Interviewer: The target is a CheW-like domain-containing protein from Dissulfurispira thermophila: MFDNELQYLSILVFTVSGVKMGIDTEQIIEMLDMQTAQESSANIKKLDEIIPFGERAVSFIRPKAIRLKASEMPLIIIEDPEDILDVNIADIKPMPFIIKMLGSRAVWGAVLTDIGIILLVDFYRLKKTA

The starting design is an 86-residue minibinder: SEVTEEEVEEVLDEVYGVGEDEEVEVTEEVIEKVLEKFGIEEEEDGNLPYVWLEVFQIFVGRVSKRLLALVFVEVINDWRAELAAQ

Predicted complex (target, then binder):
Amino acid sequence: MFDNELQYLSILVFTVSGVKMGIDTEQIIEMLDMQTAQESSANIKKLDEIIPFGERAVSFIRPKAIRLKASEMPLIIIEDPEDILDVNIADIKPMPFIIKMLGSRAVWGAVLTDIGIILLVDFYRLKKTA
Amino acid sequence: SEVTEEEVEEVLDEVYGVGEDEEVEVTEEVIEKVLEKFGIEEEEDGNLPYVWLEVFQIFVGRVSKRLLALVFVEVINDWRAELAAQ
């Protein structure tokens, strides 16, 4: 075992509807305030338009828009990020298969951290043009 | 030991009533009742079964009793296996 061989994932952490979520920072080009986002793109979607929150009302207190590296993706509105964390890949718990099949394909795992449990979201899992 | 679909269905019948293939609403009260019945208590540190069932509630919300039983079976048995490996 060597200290320098540990593998980490850098995640951008935000909270929506009481749920902490993280996205791989390597997927993100930039984060924009809402005024700039509206001026720069006609294709903007809220997080809950992409990952449905059932019948829960979802609100964003301090919204931010993120631009992803993949082409053809909308700007995605999230809640103002709280932190950027490095998490050990070995600590990531995979999403139970039946829940992945019945729910959103974008949520793929969870990690237990000092600030709580964070759900890992991968918007590229929604990228298929169908 | 593993929990079976029949065992979970019995608990769901206690909660929702014995019934057909009608869809039921997944609520925090149901999640807590079922998980506690199988010895999984909500903890301040967070508890993966509660997290996964909350995720299911958020993203799905309504499902047939049979499918819900299968969700609980997988979540509970995965958790028990993880604890046994510690």
């Amino acid at each position: 075992m060597f200290d320098n061989e540990l593998q980490y994932l850098s995640i951008l952490v935000f909270t929506v509807s009481g749920v902490k979520m993280g996205i791989d920072t390597e997927q993100i080009i930039e984060m924009l305030d809402m005024q700039t986002a509206q001026e720069s793109s006609a294709n903007i979607k809220k997080l809950d338009e992409i990952i449905p929150f059932g019948e829960r009302a979802v609100s964003f207190i301090r919204p931010k828009a993120i631009r992803l590296k993949a082409s053809e993706m909308p700007l995605i509105i999230i809640e103002d990020p709280e932190d950027i964390l490095d998490v050990n890949i070995a600590d990531i718990k995979p999403m139970p298969f039946i829940i992945k099949m019945l729910g959103s394909r974008a949520v793929w795992g969870a990690v237990l951290t000092d600030i709580g449990i964070i759900l890992l979201v991968d918007f590229y899992r929604l990228k298929k043009t169908a | 030991s593993e929990v079976t679909e029949e065992e979970v269905e019995e608990v769901l019948d206690e909660v929702y009533g014995v019934g057909e293939d009608e869809e039921v609403e997944v609520t925090e009260e149901v999640i807590e009742k079922v998980l506690e019945k199988f010895g999984i208590e909500e903890e301040e540190d967070g508890n993966l079964p509660y997290v996964w069932l909350e995720v299911f509630q958020i993203f799905v919300g309504r499902v047939s009793k049979r499918l819900l039983a299968l969700v609980f079976v997988e979540v509970i048995n995965d958790w028990r296996a993880e604890l046994a490996a510690q």

How does it sit?

Designer: The structures and outcomes here are all model predictions, untested by experiment. Binder helix 3 lays Trp52, Val55, Phe56 and Phe59 against a largely hydrophobic surface. From helix 4, Val71 meets target Ile98 and Ile99, while Glu74 hydrogen-bonds to the backbone of target Phe97 and Ile98.

Interviewer: How does the F56L variant compare with that design?

Designer: It is predicted to outperform it and becomes the incumbent, our best so far. In helix 3, Phe56 touches target Ile99 and Leu102; leucine keeps only Leu102. A smaller hydrophobe may fit more comfortably, though the contacts alone don't explain the gain.

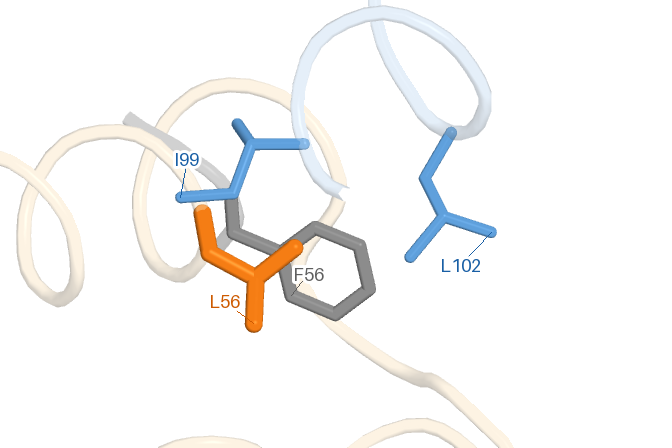
F56L beside target Ile99 and Leu102, with the old side chain gray, the new one orange and target residues blue. In every panel, a dashed line is a polar contact in that particular model; a bond that most other predictions lack is treated as absent in the text.

Interviewer: What effect do V51W and V71F have on affinity?

Designer: A strongly negative one, by prediction. In helix 3, Trp51 reaches beyond target Ile117 to Ala110 and Leu112, and in helix 4, Phe71 adds target Pro96. But binder Leu56 loses target Leu102, suggesting the bulky rings disturb neighboring packing.

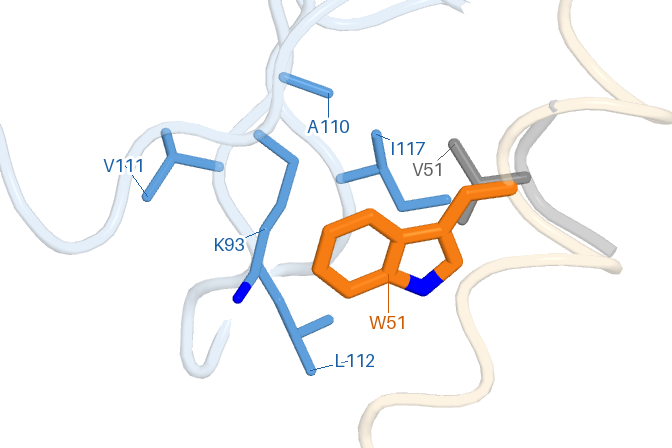
V51W with target Lys93, Ala110, Leu112 and Ile117.

Interviewer: Evaluate V71W with E82W: better, worse or equivalent?

Designer: A far worse predicted binder. Both swaps are in helix 4. Trp71 trades target Ile99 for Leu102, which binder Leu56 and Val60 no longer reach. Trp82 gives up a salt bridge with target Lys93 and finds no lasting partner. Either could be responsible.

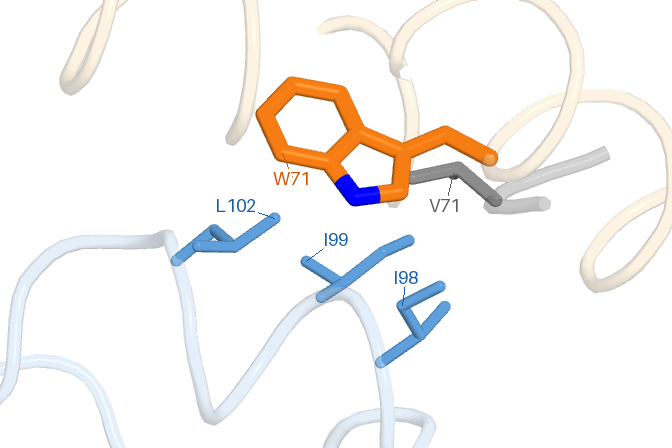
V71W with target Ile98, Ile99 and Leu102.

Interviewer: Would L67M with D78E bind more strongly or more weakly?

Designer: More strongly, in the model, so both carry forward. In helix 4, Leu67 only grazes target Leu102, whereas the longer, flexible methionine settles against Ile98 and Leu102. Glu78 brushes target Pro96, where aspartate had no steady contact. Methionine looks the likelier contributor, but it isn't isolated.

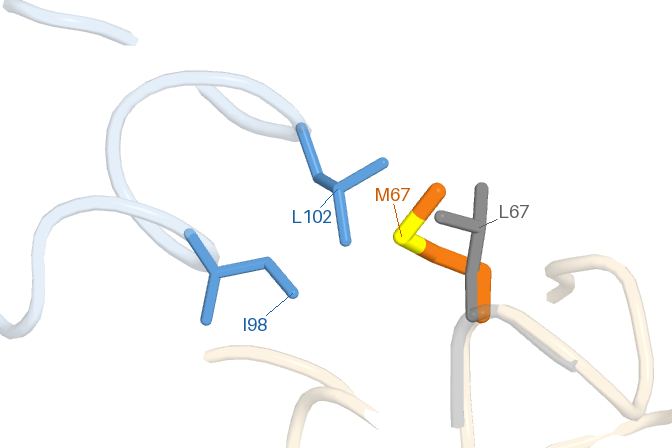
L67M with target Ile98 and Leu102.

Interviewer: Is the D45N, V60E variant worth synthesizing for tighter binding?

Designer: No, it is predicted to bind worse. Loop residue 45 only skims the target around Ile117 either way. In helix 3, Val60's contact with target Leu102 gives way to glutamate hydrogen bonds with the backbone of target Gly103 and Ser104, which may not repay burying a charge. Binder Glu25 also ends up near the like-charged target Glu55.

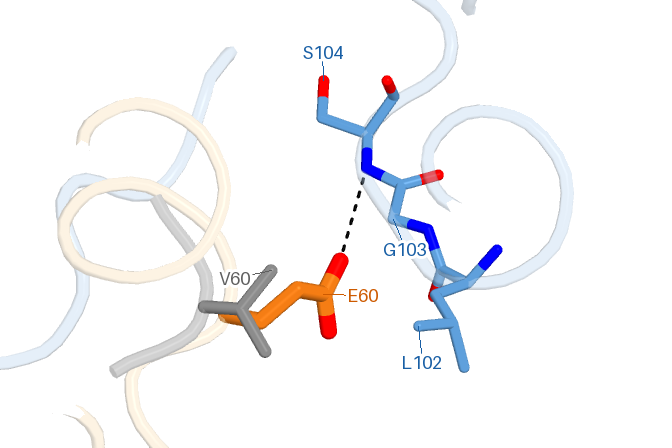
V60E with target Leu102, Gly103 and Ser104.

Interviewer: How does W52S with E74K compare with the incumbent?

Designer: It is predicted to fall far short. The model cannot place this variant reliably, so its contacts are unknown. Serine removes the broad helix 3 ring that covers target Lys93 through Pro96, and lysine replaces the helix 4 carboxylate that binds the target backbone. Both losses could matter.

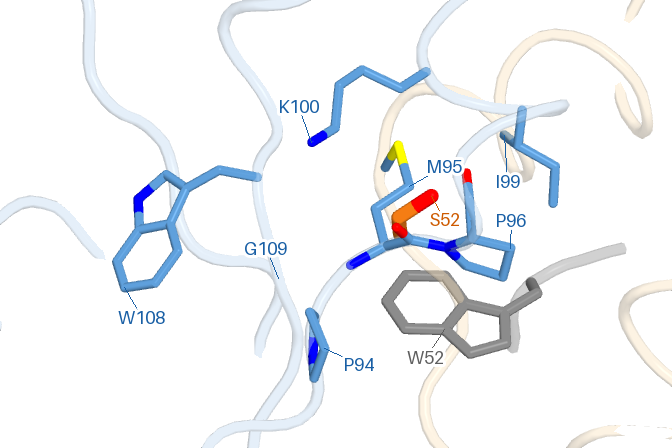
W52S laid onto the earlier pose, with target Pro94, Met95, Pro96 and Ile99.

Interviewer: Is the effect of L48I with V51S positive, negative or null?

Designer: Negative, as computed. In helix 3, Ile48 keeps target Lys93 and adds Ile117. Ser51 still touches target Ile117, but a small polar side chain probably covers that hydrocarbon less well than valine.

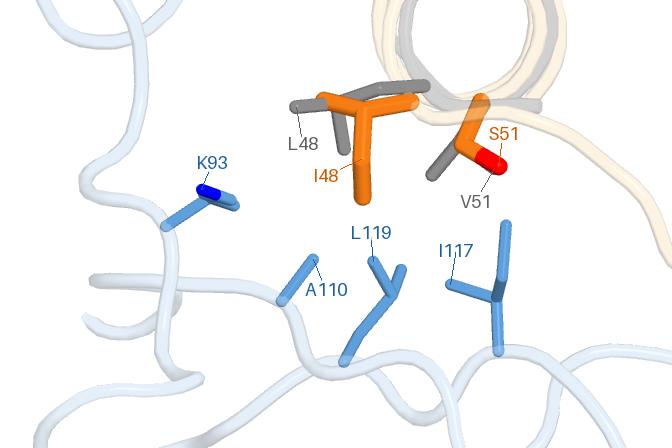
L48I and V51S with target Lys93, Ala110, Ile117 and Leu119.

Interviewer: What is your evaluation of F59L with V63P?

Designer: A better predicted binder, and the new incumbent. In helix 3, Leu59 keeps the backbone hydrogen bond to target Gly54 but exchanges target Met21, Ile51, Phe53 and Leu119 for Val107. Loop residue 63 loses its faint touch on target Leu102. Meanwhile, binder Val55 gains target Met95, and binder Leu56 gains Ile99. Perhaps the smaller leucine lets the helix resettle, or proline stiffens the loop.

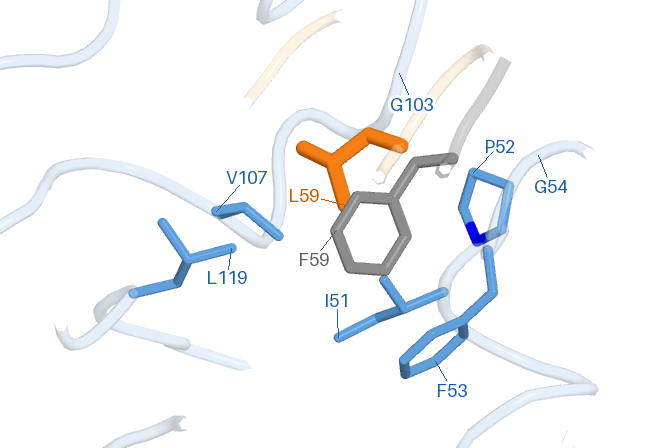
F59L with target Ile51, Phe53, Gly54, Val107 and Leu119.

Interviewer: Would V51H with R62H be stronger or weaker?

Designer: Much weaker, the model suggests. In helix 3, His51 adds target Leu112 to Ile117, but brings a polar ring to a greasy patch. In the loop, Arg62's salt bridge with target Glu55 becomes a hydrogen bond from the mostly uncharged histidine, probably a poorer partner.

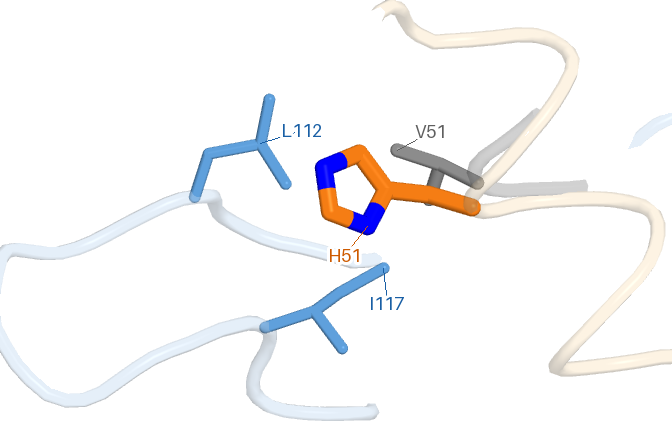
V51H with target Leu112 and Ile117.

Interviewer: Is E54Y with G61L worth making?

Designer: No, predicted binding is far worse. In helix 3, Glu54 just brushes target Ile117, and tyrosine holds no steady contact. Loop residue 61 moves from near target Gly54 to Leu102 and Gly103, while binder Val55 loses target Met95. The loop may need glycine's flexibility.

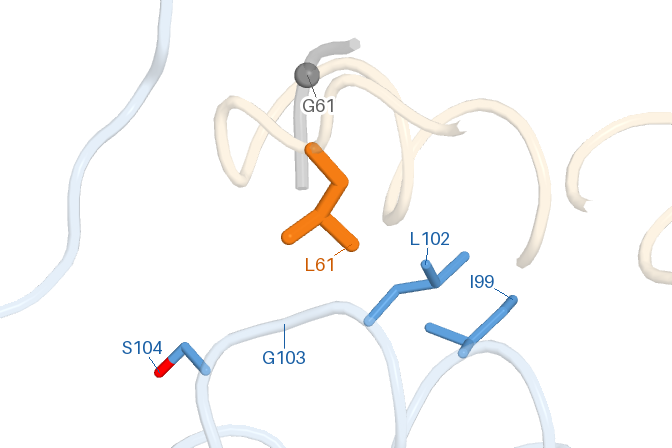
G61L with target Leu102 and Gly103, the old binder laid onto the new pose.

Interviewer: How does V55L with M67L measure up?

Designer: It falls far short in the prediction. In helix 3, Leu55 keeps target Leu119 but trades Met95 for Ile99, which binder Leu56 loses. Binder Leu59 also loses target Val107, hinting at crowding. Residue 67 still meets target Leu102, though the swap undoes part of an earlier gain.

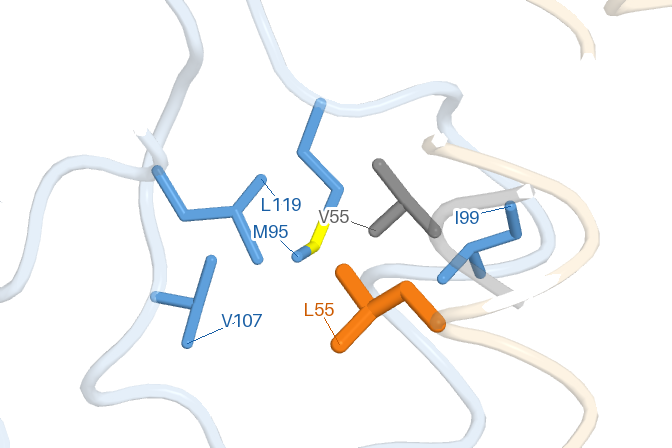
V55L with target Met95, Ile99, Val107 and Leu119.

Interviewer: What is the effect of L56S with L59E?

Designer: Strongly negative, as modelled. Ser56 still touches target Ile99, and Glu59 forms hydrogen bonds around target Ser104, Arg105 and Val107. But the binder shifts, losing its backbone bonds to target Gly54. Polar groups seem poor substitutes for these helix 3 leucines.

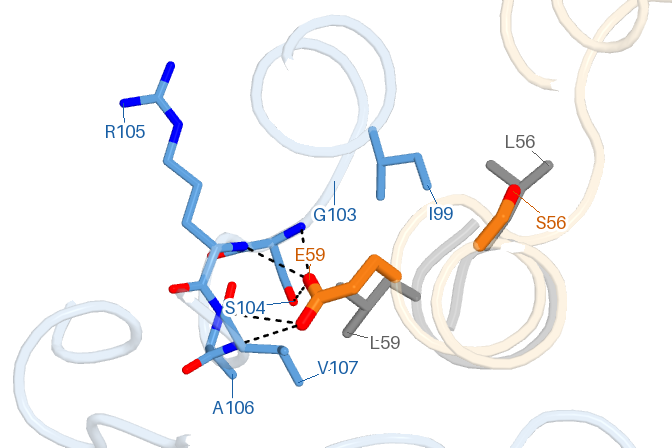
L59E and L56S with target Ile99, Ser104, Arg105 and Val107, the old binder laid onto the new pose.

Interviewer: Evaluate L56R with L59A.

Designer: A far worse predicted binder, with no trustworthy placement. Arginine would bring charge to where leucine meets target Ile99, and alanine would probably leave a gap by target Val107.

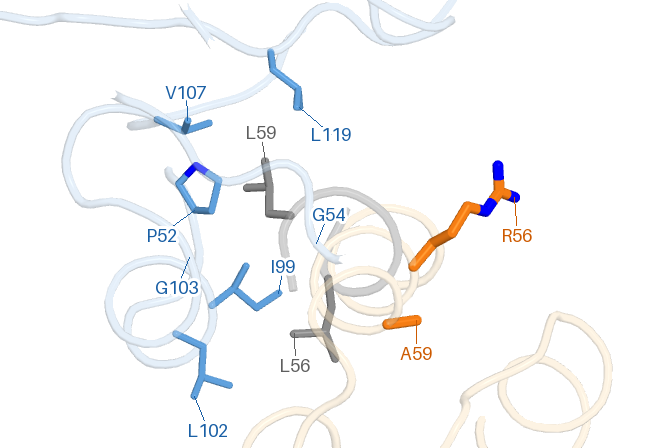
L59A and L56R laid onto the earlier pose, with target Gly54, Ile99, Leu102 and Val107.

Interviewer: Stronger or weaker with L56A and M67I?

Designer: Much weaker, by prediction. Ala56 still reaches target Ile99, but offers less surface. Ile67 merely skims target Ile98 and Leu102, whereas methionine rests firmly on Leu102. Both swaps plausibly loosen the packing against this target helix.

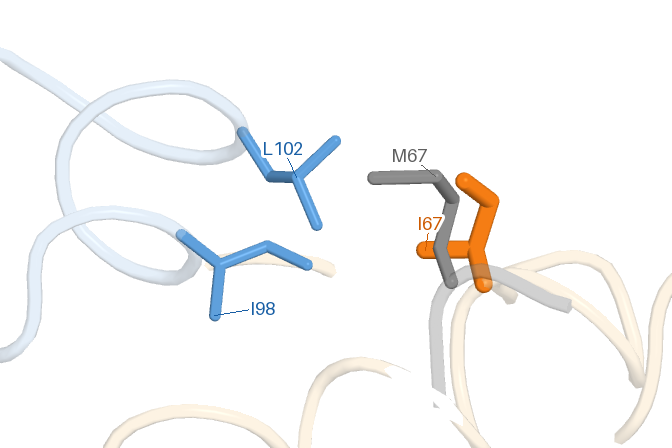
M67I with target Ile98 and Leu102.

Interviewer: Is E74K alone worth synthesizing?

Designer: No, it is expected to bind far worse. Lys74 still touches target Ile98 but loses the hydrogen bonds to the Phe97 and Ile98 backbone. Those residues begin a helix, where exposed backbone NH groups welcome a carboxylate, and lysine cannot accept their bonds. This swap alone could account for the earlier drop alongside W52S.

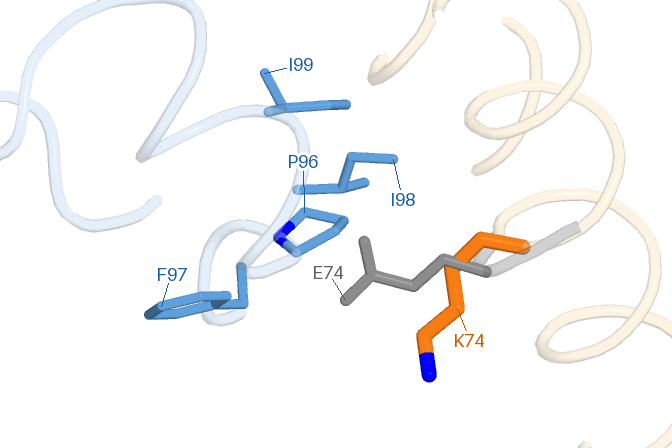
E74K with target Pro96, Phe97, Ile98 and Ile99.

Interviewer: How does M67I with V71I compare?

Designer: It is predicted to fall far below the incumbent. Ile67 again makes only glancing contact. Ile71 meets target Ile98 and Ile99 just as valine does, but binder Leu56 loses Ile99. Poor reach at 67 or crowding at 71 could explain it.

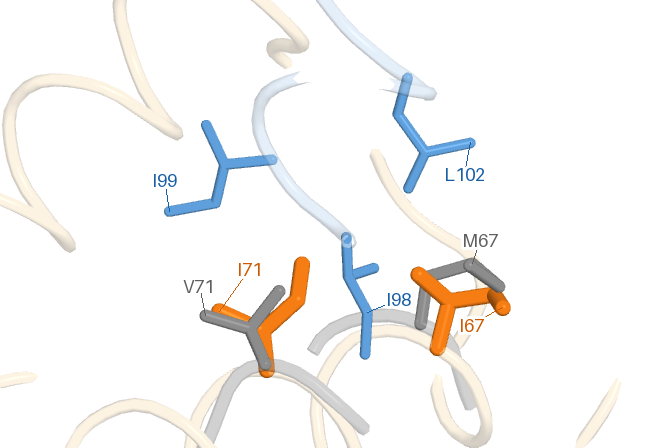
V71I and M67I with target Ile98, Ile99 and Leu102.

Interviewer: Which design is best overall?

Designer: The one carrying F56L, F59L, V63P, L67M and D78E. It is predicted to bind far better than the start, with a confidently modelled interface: SEVTEEEVEEVLDEVYGVGEDEEVEVTEEVIEKVLEKFGIEEEEDGNLPYVWLEVLQILVGRPSKRMLALVFVEVINEWRAELAAQ

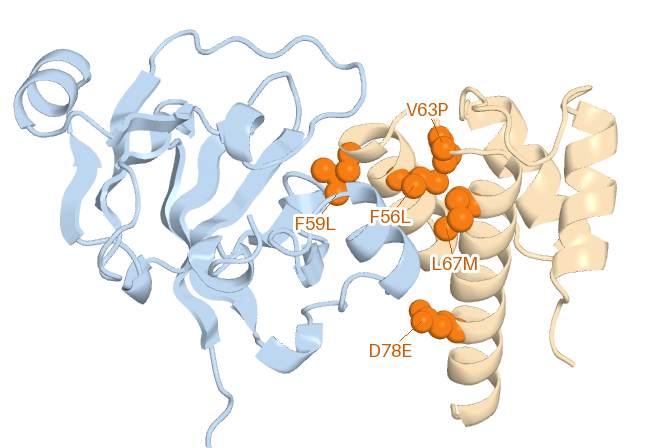
The final complex, with the target pale blue, the binder pale orange and the changed side chains as orange spheres.

Interviewer: What does this target want from a binder?

Designer: The predictions favor moderately sized hydrophobic side chains. On the binder, that means leucines at 56 and 59 against target Ile99 and Val107, methionine at 67 against Leu102, and valines at 51, 55, 60 and 71. Trp52 supplies the broad ring over target Lys93 through Pro96.

They also favor Glu74 capping the target helix, Arg62 pairing with target Glu55, and binder residues 58 and 59 bonding to the backbone of target Gly54. Most swaps come in pairs, so the evidence is clearest for Leu56 and Glu74.

The predictions argue against lysine at 74, extra bulk at 51, 55 or 71, isoleucine at 67, and polar or tiny replacements in the hydrophobic patch. Added contacts often accompany worse predicted binding, so judge each swap by what its neighbors lose as well.